The target is a DUF5626 family protein from Collinsella aerofaciens.

Target sequence: MIWDSYYNNASGTWTIYYNSPFIYREFKIKIANSLITSAWGQNYTTIGCTVTNESFIWNSKQATYRLNYESMGMTSGIAVLQATMEGSTLHTYAN

Starting nanobody, numbered sequentially along the chain: EVQLVESGGGLVQAGGSLRLSCAASGSTFGKGLMRWYRQAPGKQRELVASILSDGTAFYVDSVKGRFTISRDNAENTLYLQMNSLKPEDTAVYYCWDTGYLGAGPEYWGQGTQVTVSS

Modelled complex:
Amino acid sequence: MIWDSYYNNASGTWTIYYNSPFIYREFKIKIANSLITSAWGQNYTTIGCTVTNESFIWNSKQATYRLNYESMGMTSGIAVLQATMEGSTLHTYAN
Amino acid sequence: EVQLVESGGGLVQAGGSLRLSCAASGSTFGKGLMRWYRQAPGKQRELVASILSDGTAFYVDSVKGRFTISRDNAENTLYLQMNSLKPEDTAVYYCWDTGYLGAGPEYWGQGTQVTVSS
């Protein structure tokens, strides 16, 4: 599943989150002057899987939370939650 | 903008129950993620429970099995049912909401006091 959303003129503190069948995940960003000035609060909750690797990387344009997981009795996967500033528009992505 | 008003706090003896309510209003009602936080004297504000618009709920370990978060989308209201209360649950409880599905700016209520006596 892929999810994209766009939020015009985004500013202030935002929570970015997505729930999928095995992994809920979130993080926070602060937006000022169309730039990400901080990112924090990355967290996840799993149902029936185990996170095997976790990374959270950000700069003034993009924050990306990446989780490698293995499902009990199912295939492994990668969950991505991402916030990108495109001008003054916040673009969010999740799979 | 979203406005959040908590109610239902009070003084209760250990082992008792309280039900907190948070009425949400404004141009966009919380169709996204809603939460309860609490802040005990001298401590940082901490997450208690989260609920998504589809009713999926998450809890911190210290309240699992005792607290139930729920929402009534028709009444634009968030609830926290608190059972088997302990003195360590004493805190100001805050309602929290994002304005959109998948992401949103944060909105906070003013808080309601819960005091659990031994």

All structures and binding outcomes here are computed predictions, not measurements.

## Design 1: positions 35 and 101

Together, the binder replacements Arg35Ile and Leu101Phe are predicted to make it far less sticky than the starting design. Arg35 originally forms a salt bridge with target Glu26, which isoleucine cannot do, while the Leu101 backbone hydrogen-bonds to target Tyr7. The variant cannot be placed reliably, so the lost charge pair is only a plausible cause.

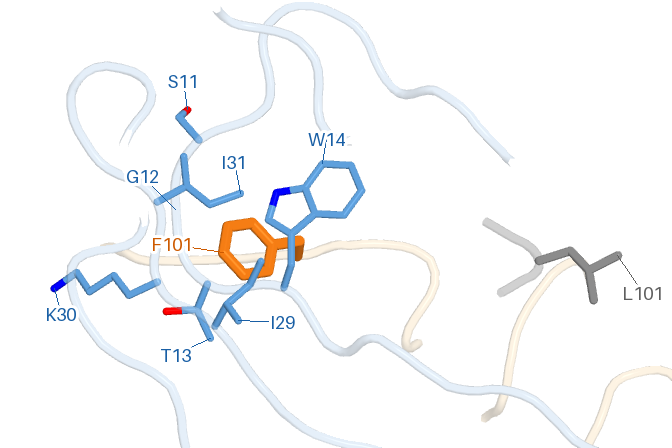
Leu101Phe overlaid on the earlier pose near target Trp14, Ile29 and Lys30, with the old side chain gray, the new one orange and target residues blue. Here and below, any dashes link polar atoms that lie close in one sampled model; some don't hold up in repeat predictions, and the text doesn't count them.

## Design 2: position 58

The model estimates that Phe58Gly greatly diminishes binding relative to the starting design. The Phe58 ring rests against target Tyr24 and Thr45. Glycine has no side chain to cover that surface, which may explain why no convincing complex emerges.

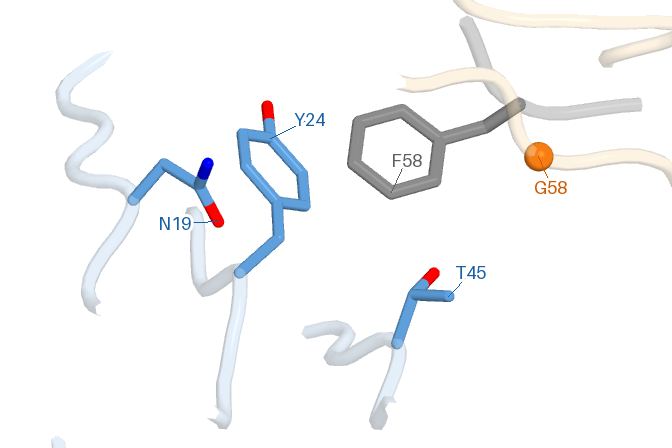
Phe58Gly beside target Asn19, Tyr24 and Thr45.

## Design 3: positions 96 and 102

Assessed with Trp96Phe and Gly102His, the binder outperforms the starting design in the prediction, and both replacements carry forward. Trp96 lies against target Thr15, whereas Phe96 only grazes target Thr15 and Lys28. His102 keeps glycine's backbone hydrogen bonds to target Tyr17, adds a hydrogen bond to target Trp3, and nestles against target Trp3, Tyr17 and Tyr18. A flat, polar ring plausibly suits this aromatic patch, though either replacement could contribute.

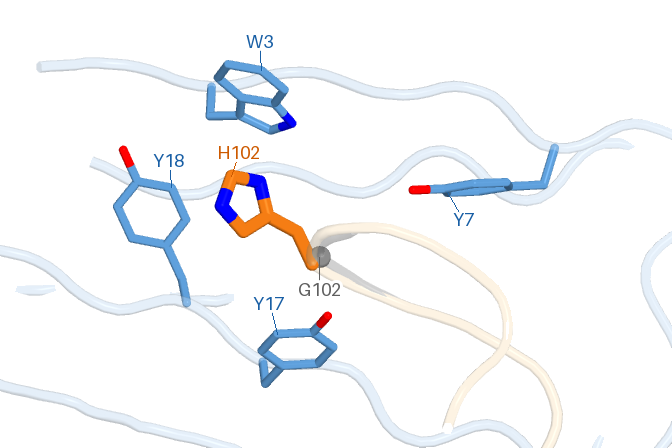
Gly102His among target Trp3, Tyr7, Tyr17 and Tyr18.

## Design 4: positions 32 and 102

With Gly32Trp and His102Gly included, the binder is expected to fall far below the best design so far. Gly32 only brushes target Tyr17, and tryptophan may not fit there. Removing the histidine also gives up its ring contacts. The model finds no reliable arrangement, although it does for the starting design with Gly102, which casts suspicion on the added bulk.

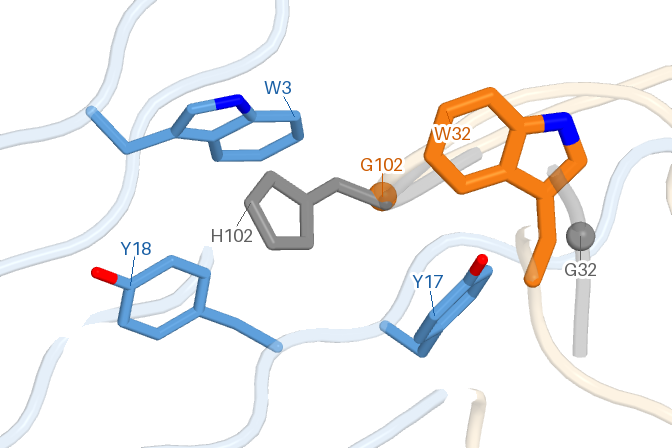
His102Gly and Gly32Trp with target Trp3, Tyr17 and Tyr18.

## Design 5: positions 102 and 103

His102Gly with Ala103Gly reduces predicted target engagement relative to the best design so far. The backbone bonds from position 102 to target Tyr17 survive, but the ring contacts disappear. Ala103 fits against target Tyr7, Trp14 and Ile16, which glycine scarcely reaches, and binder Tyr100 loses contact with target Trp14. Backbone pairing apparently benefits from side-chain packing around it.

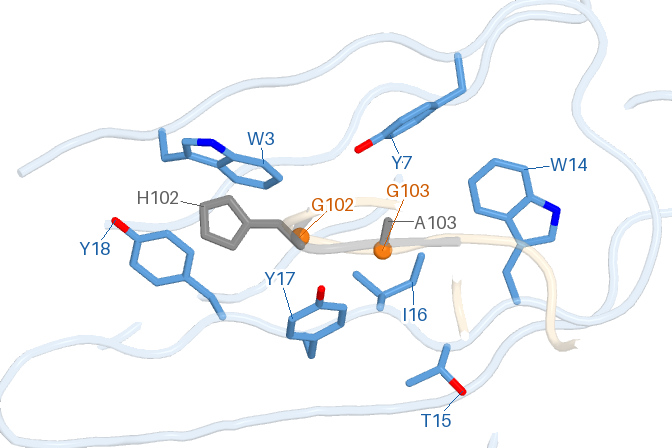
His102Gly and Ala103Gly with target Trp3, Tyr7, Trp14, Ile16 and Tyr17.

## Design 6: positions 31 and 98

Modelled binding by the variant with Lys31Leu and Thr98Ala surpasses that of the best design so far, so both are kept. Position 31 skims target Tyr17 before and after, and Ala98 touches target Thr15 less than threonine does. Elsewhere, binder Glu106 gains packing against target Trp14 and Lys28, while binder Leu52 loses it against target Tyr24. The benefit may therefore be indirect.

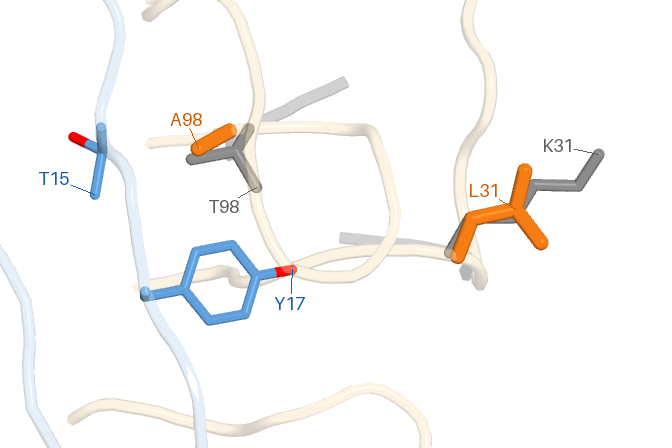
Thr98Ala and Lys31Leu with target Thr15 and Tyr17.

## Design 7: position 34

Met34Arg is predicted to make the binder stickier than the best design so far, and it carries forward. Neither residue contacts the target consistently, although binder Leu52 regains its packing against target Tyr24. The contacts offer no direct explanation.

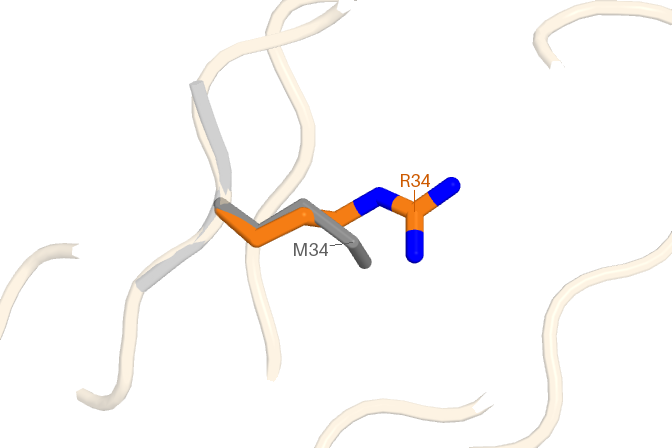
Met34Arg, with no target residue close enough to draw.

## Design 8: positions 105 and 106

The model estimates that Pro105Leu with Glu106Ala sharply weakens binding compared with the best design so far. Pro105 sits against target Trp14, while leucine finds no steady partner. Glu106 hydrogen-bonds to target Thr13 and Thr15 and forms a salt bridge with target Lys28, whereas Ala106 merely grazes target Tyr24. The binder shifts, losing hydrogen bonds from its Leu33, Arg35 and His102, which suggests that the original pair helps hold it in register.

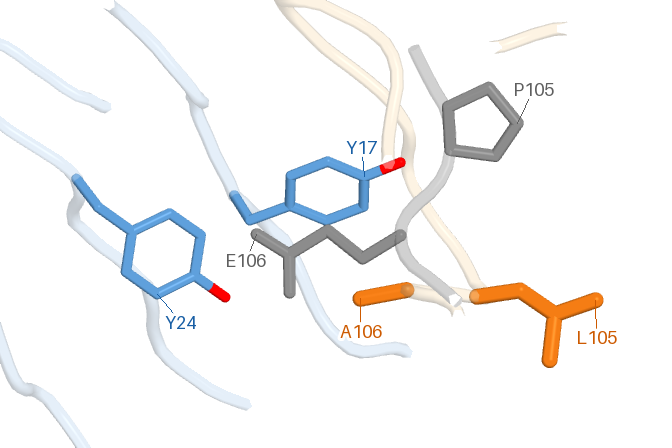
Glu106Ala and Pro105Leu with target Tyr17 and Tyr24, the old binder overlaid on the new pose.

## Design 9: positions 99 and 106

Assessed with Gly99Thr and Glu106Asp, the binder is computed to outperform the best design so far, and both are retained. Position 99 has no steady target contact either way. Asp106 preserves the salt bridge to target Lys28 and the hydrogen bonds, adding another to the backbone of target Thr15, though it no longer packs against that lysine. The shorter acid may fit this strand more neatly.

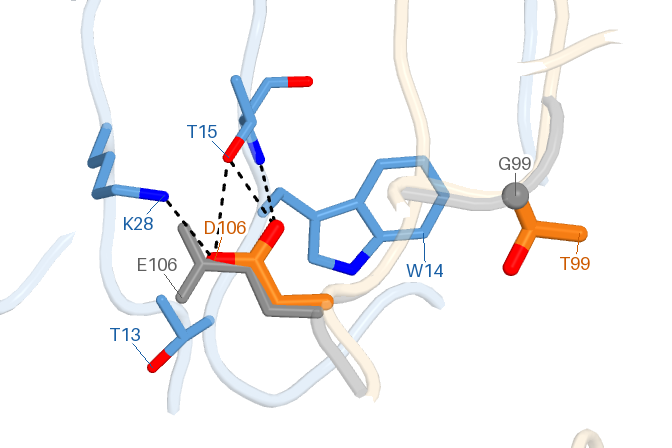
Glu106Asp and Gly99Thr with target Thr13, Trp14, Thr15 and Lys28.

## Design 10: position 103

As long as it carries Ala103Leu, the binder is expected to lag far behind the best design so far. Alanine's methyl group tucks against target Tyr7, Trp14 and Ile16. Leucine is also hydrophobic but yields no dependable complex, so the space is probably too small for it.

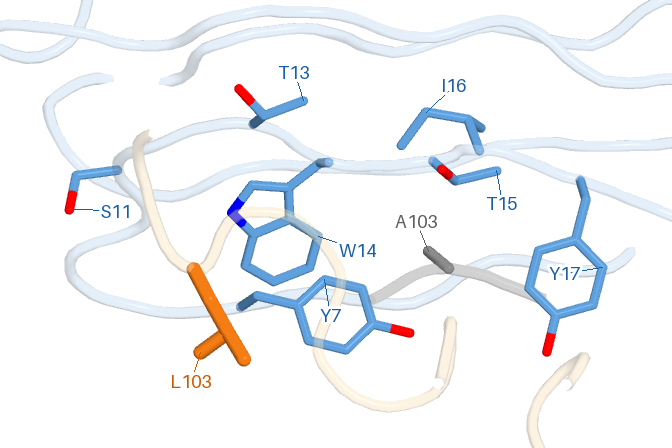
Ala103Leu overlaid on the earlier pose near target Tyr7, Trp14 and Ile16.

## Design 11: position 106

Asp106Tyr greatly reduces predicted engagement relative to the best design so far. Tyrosine cannot replace aspartate's salt bridge to target Lys28, and its ring may disturb the hydrogen bonds to target Thr13 and Thr15. Without a reliable placement, charge and size remain equally possible causes.

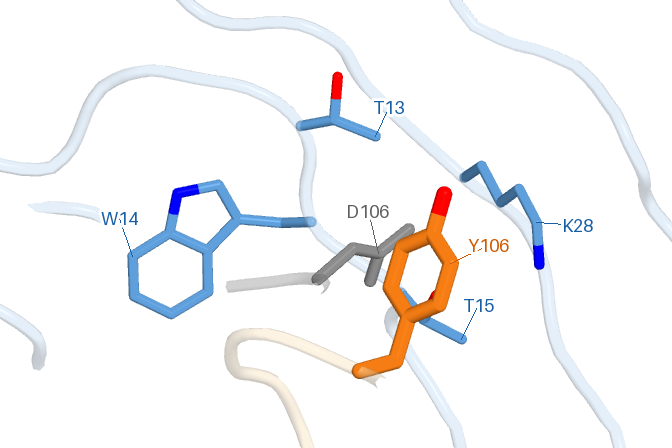
Asp106Tyr beside target Thr13, Trp14, Thr15 and Lys28.

## Design 12: positions 35 and 100

Computed binding by the variant with Arg35Gln and Tyr100Val trails that of the best design so far by a wide margin. Arg35 hydrogen-bonds to target Tyr24 and pairs with target Glu26, while Tyr100 lies against target Tyr7 and Trp14. Glutamine lacks the charge and valine the broad ring. Either loss could explain why the model cannot settle on a complex.

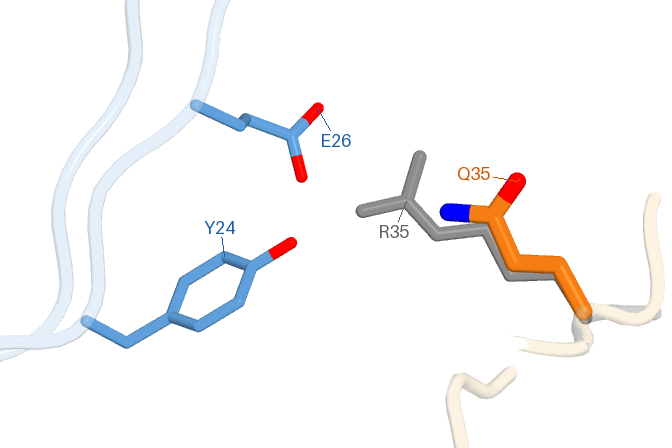
Arg35Gln overlaid on the earlier pose near target Tyr24 and Glu26.

## Design 13: positions 98 and 106

Ala98Gln and Asp106Gly render the modelled binder much less sticky than the best design so far. Glycine removes the acid that engages target Thr15 and Lys28, and glutamine may crowd the spot where Ala98 brushes target Thr15 and Tyr17. The variant's placement is too uncertain to distinguish these effects.

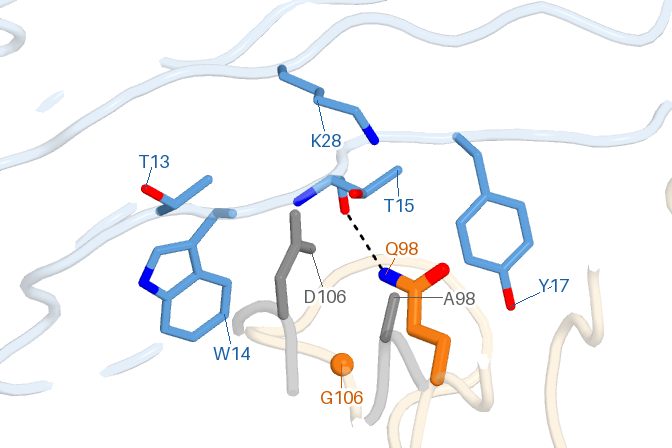
Asp106Gly and Ala98Gln with target Thr13, Trp14, Thr15, Tyr17 and Lys28.

## Design 14: positions 102 and 106

The model estimates that His102Gly with Asp106Glu diminishes binding compared with the best design so far. Glycine gives up contact with target Trp3 and Tyr18, and glutamate loses the hydrogen bond to the target Thr15 backbone. The salt bridge and backbone pairing persist, perhaps limiting the damage.

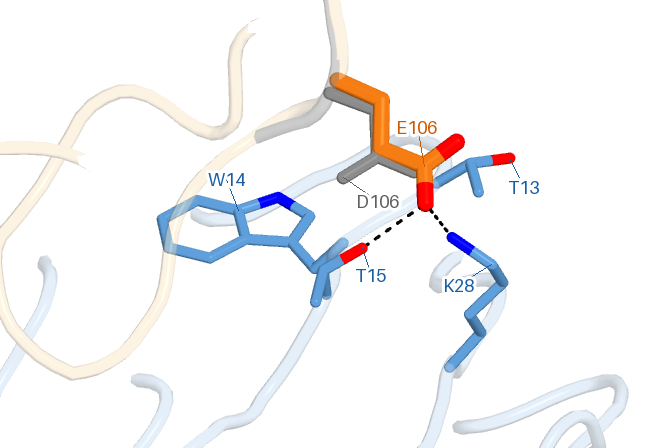
Asp106Glu beside target Thr13, Trp14, Thr15 and Lys28.

## Design 15: positions 52 and 104

Assessed with Leu52Val and Gly104Leu, the binder is predicted to do far worse than the best design so far. Leu52 spans target Tyr17, Asn19 and Tyr24, and Gly104 pairs backbone to backbone with target Thr15. Valine may be too short, or leucine may obstruct that pairing, but no trustworthy structure emerges to show which.

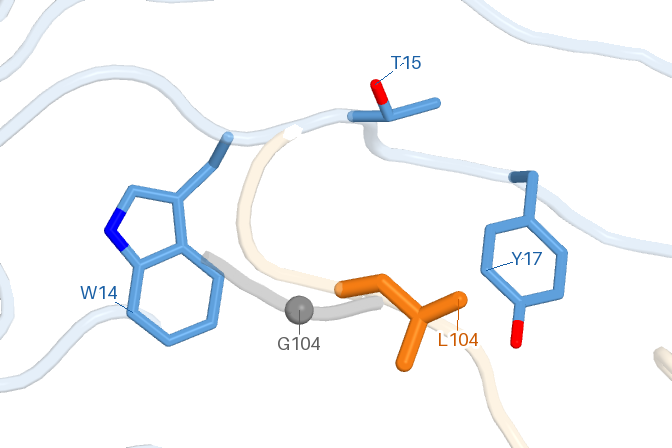
Gly104Leu beside target Trp14, Thr15 and Tyr17.

## Design 16: positions 52 and 106

With Leu52Thr and Asp106Gly included, the binder is expected to fall far short of the best design so far. Thr52 keeps only target Tyr24 among leucine's partners, and Gly106 makes no steady contact. A backbone hydrogen bond to target Tyr17 is lost at binder His102 and gained at Leu101. Weakening both sites probably loosens the fit.

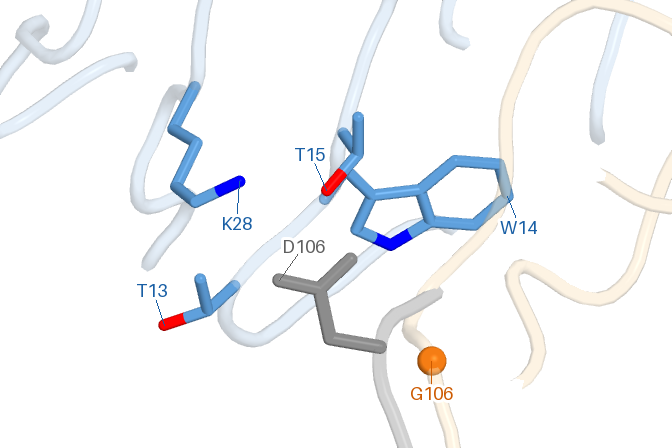
Asp106Gly with target Thr13, Trp14, Thr15 and Lys28.

## What the predictions favor

The best overall is design 9, which carries Lys31Leu, Met34Arg, Trp96Phe, Thr98Ala, Gly99Thr, Gly102His and Glu106Asp. Its interface is modelled with confidence, and its predicted binding is far better than the starting design's.

Final sequence: EVQLVESGGGLVQAGGSLRLSCAASGSTFGLGLRRWYRQAPGKQRELVASILSDGTAFYVDSVKGRFTISRDNAENTLYLQMNSLKPEDTAVYYCFDATYLHAGPDYWGQGTQVTVSS

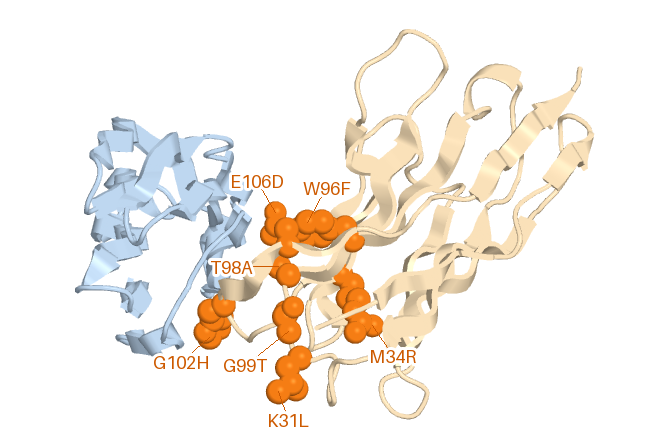
The whole final complex, with the target pale blue, the binder pale orange and side chains that differ from the start as orange spheres.

The predictions favor a CDR3 loop that runs along a target strand, with binder positions 102, 104 and 106 pairing through their backbones with target Tyr17, Thr15 and Thr13. They favor histidine at 102 for the aromatic patch around target Trp3, a small alanine at 103, and an acid at 106 facing target Lys28. Aspartate appears preferable to glutamate, although neither that choice nor His102 is tested alone.

Around this core, the favored binder keeps its Phe58 ring against target Tyr24, positive Arg35 opposite target Glu26, and hydrophobic Leu33 and Leu52 against target Tyr17. Its Tyr100 and Pro105 cover target Trp14, and its Gly104 leaves room for a close approach. Of these, only Phe58 is probed by a single replacement.

The predictions argue against enlarging position 103, stripping the side chain from 58 or removing the acid at 106. Less certainly, they also disfavor bulk at 32 or 104, a shorter side chain at 52 and loss of charge at 35.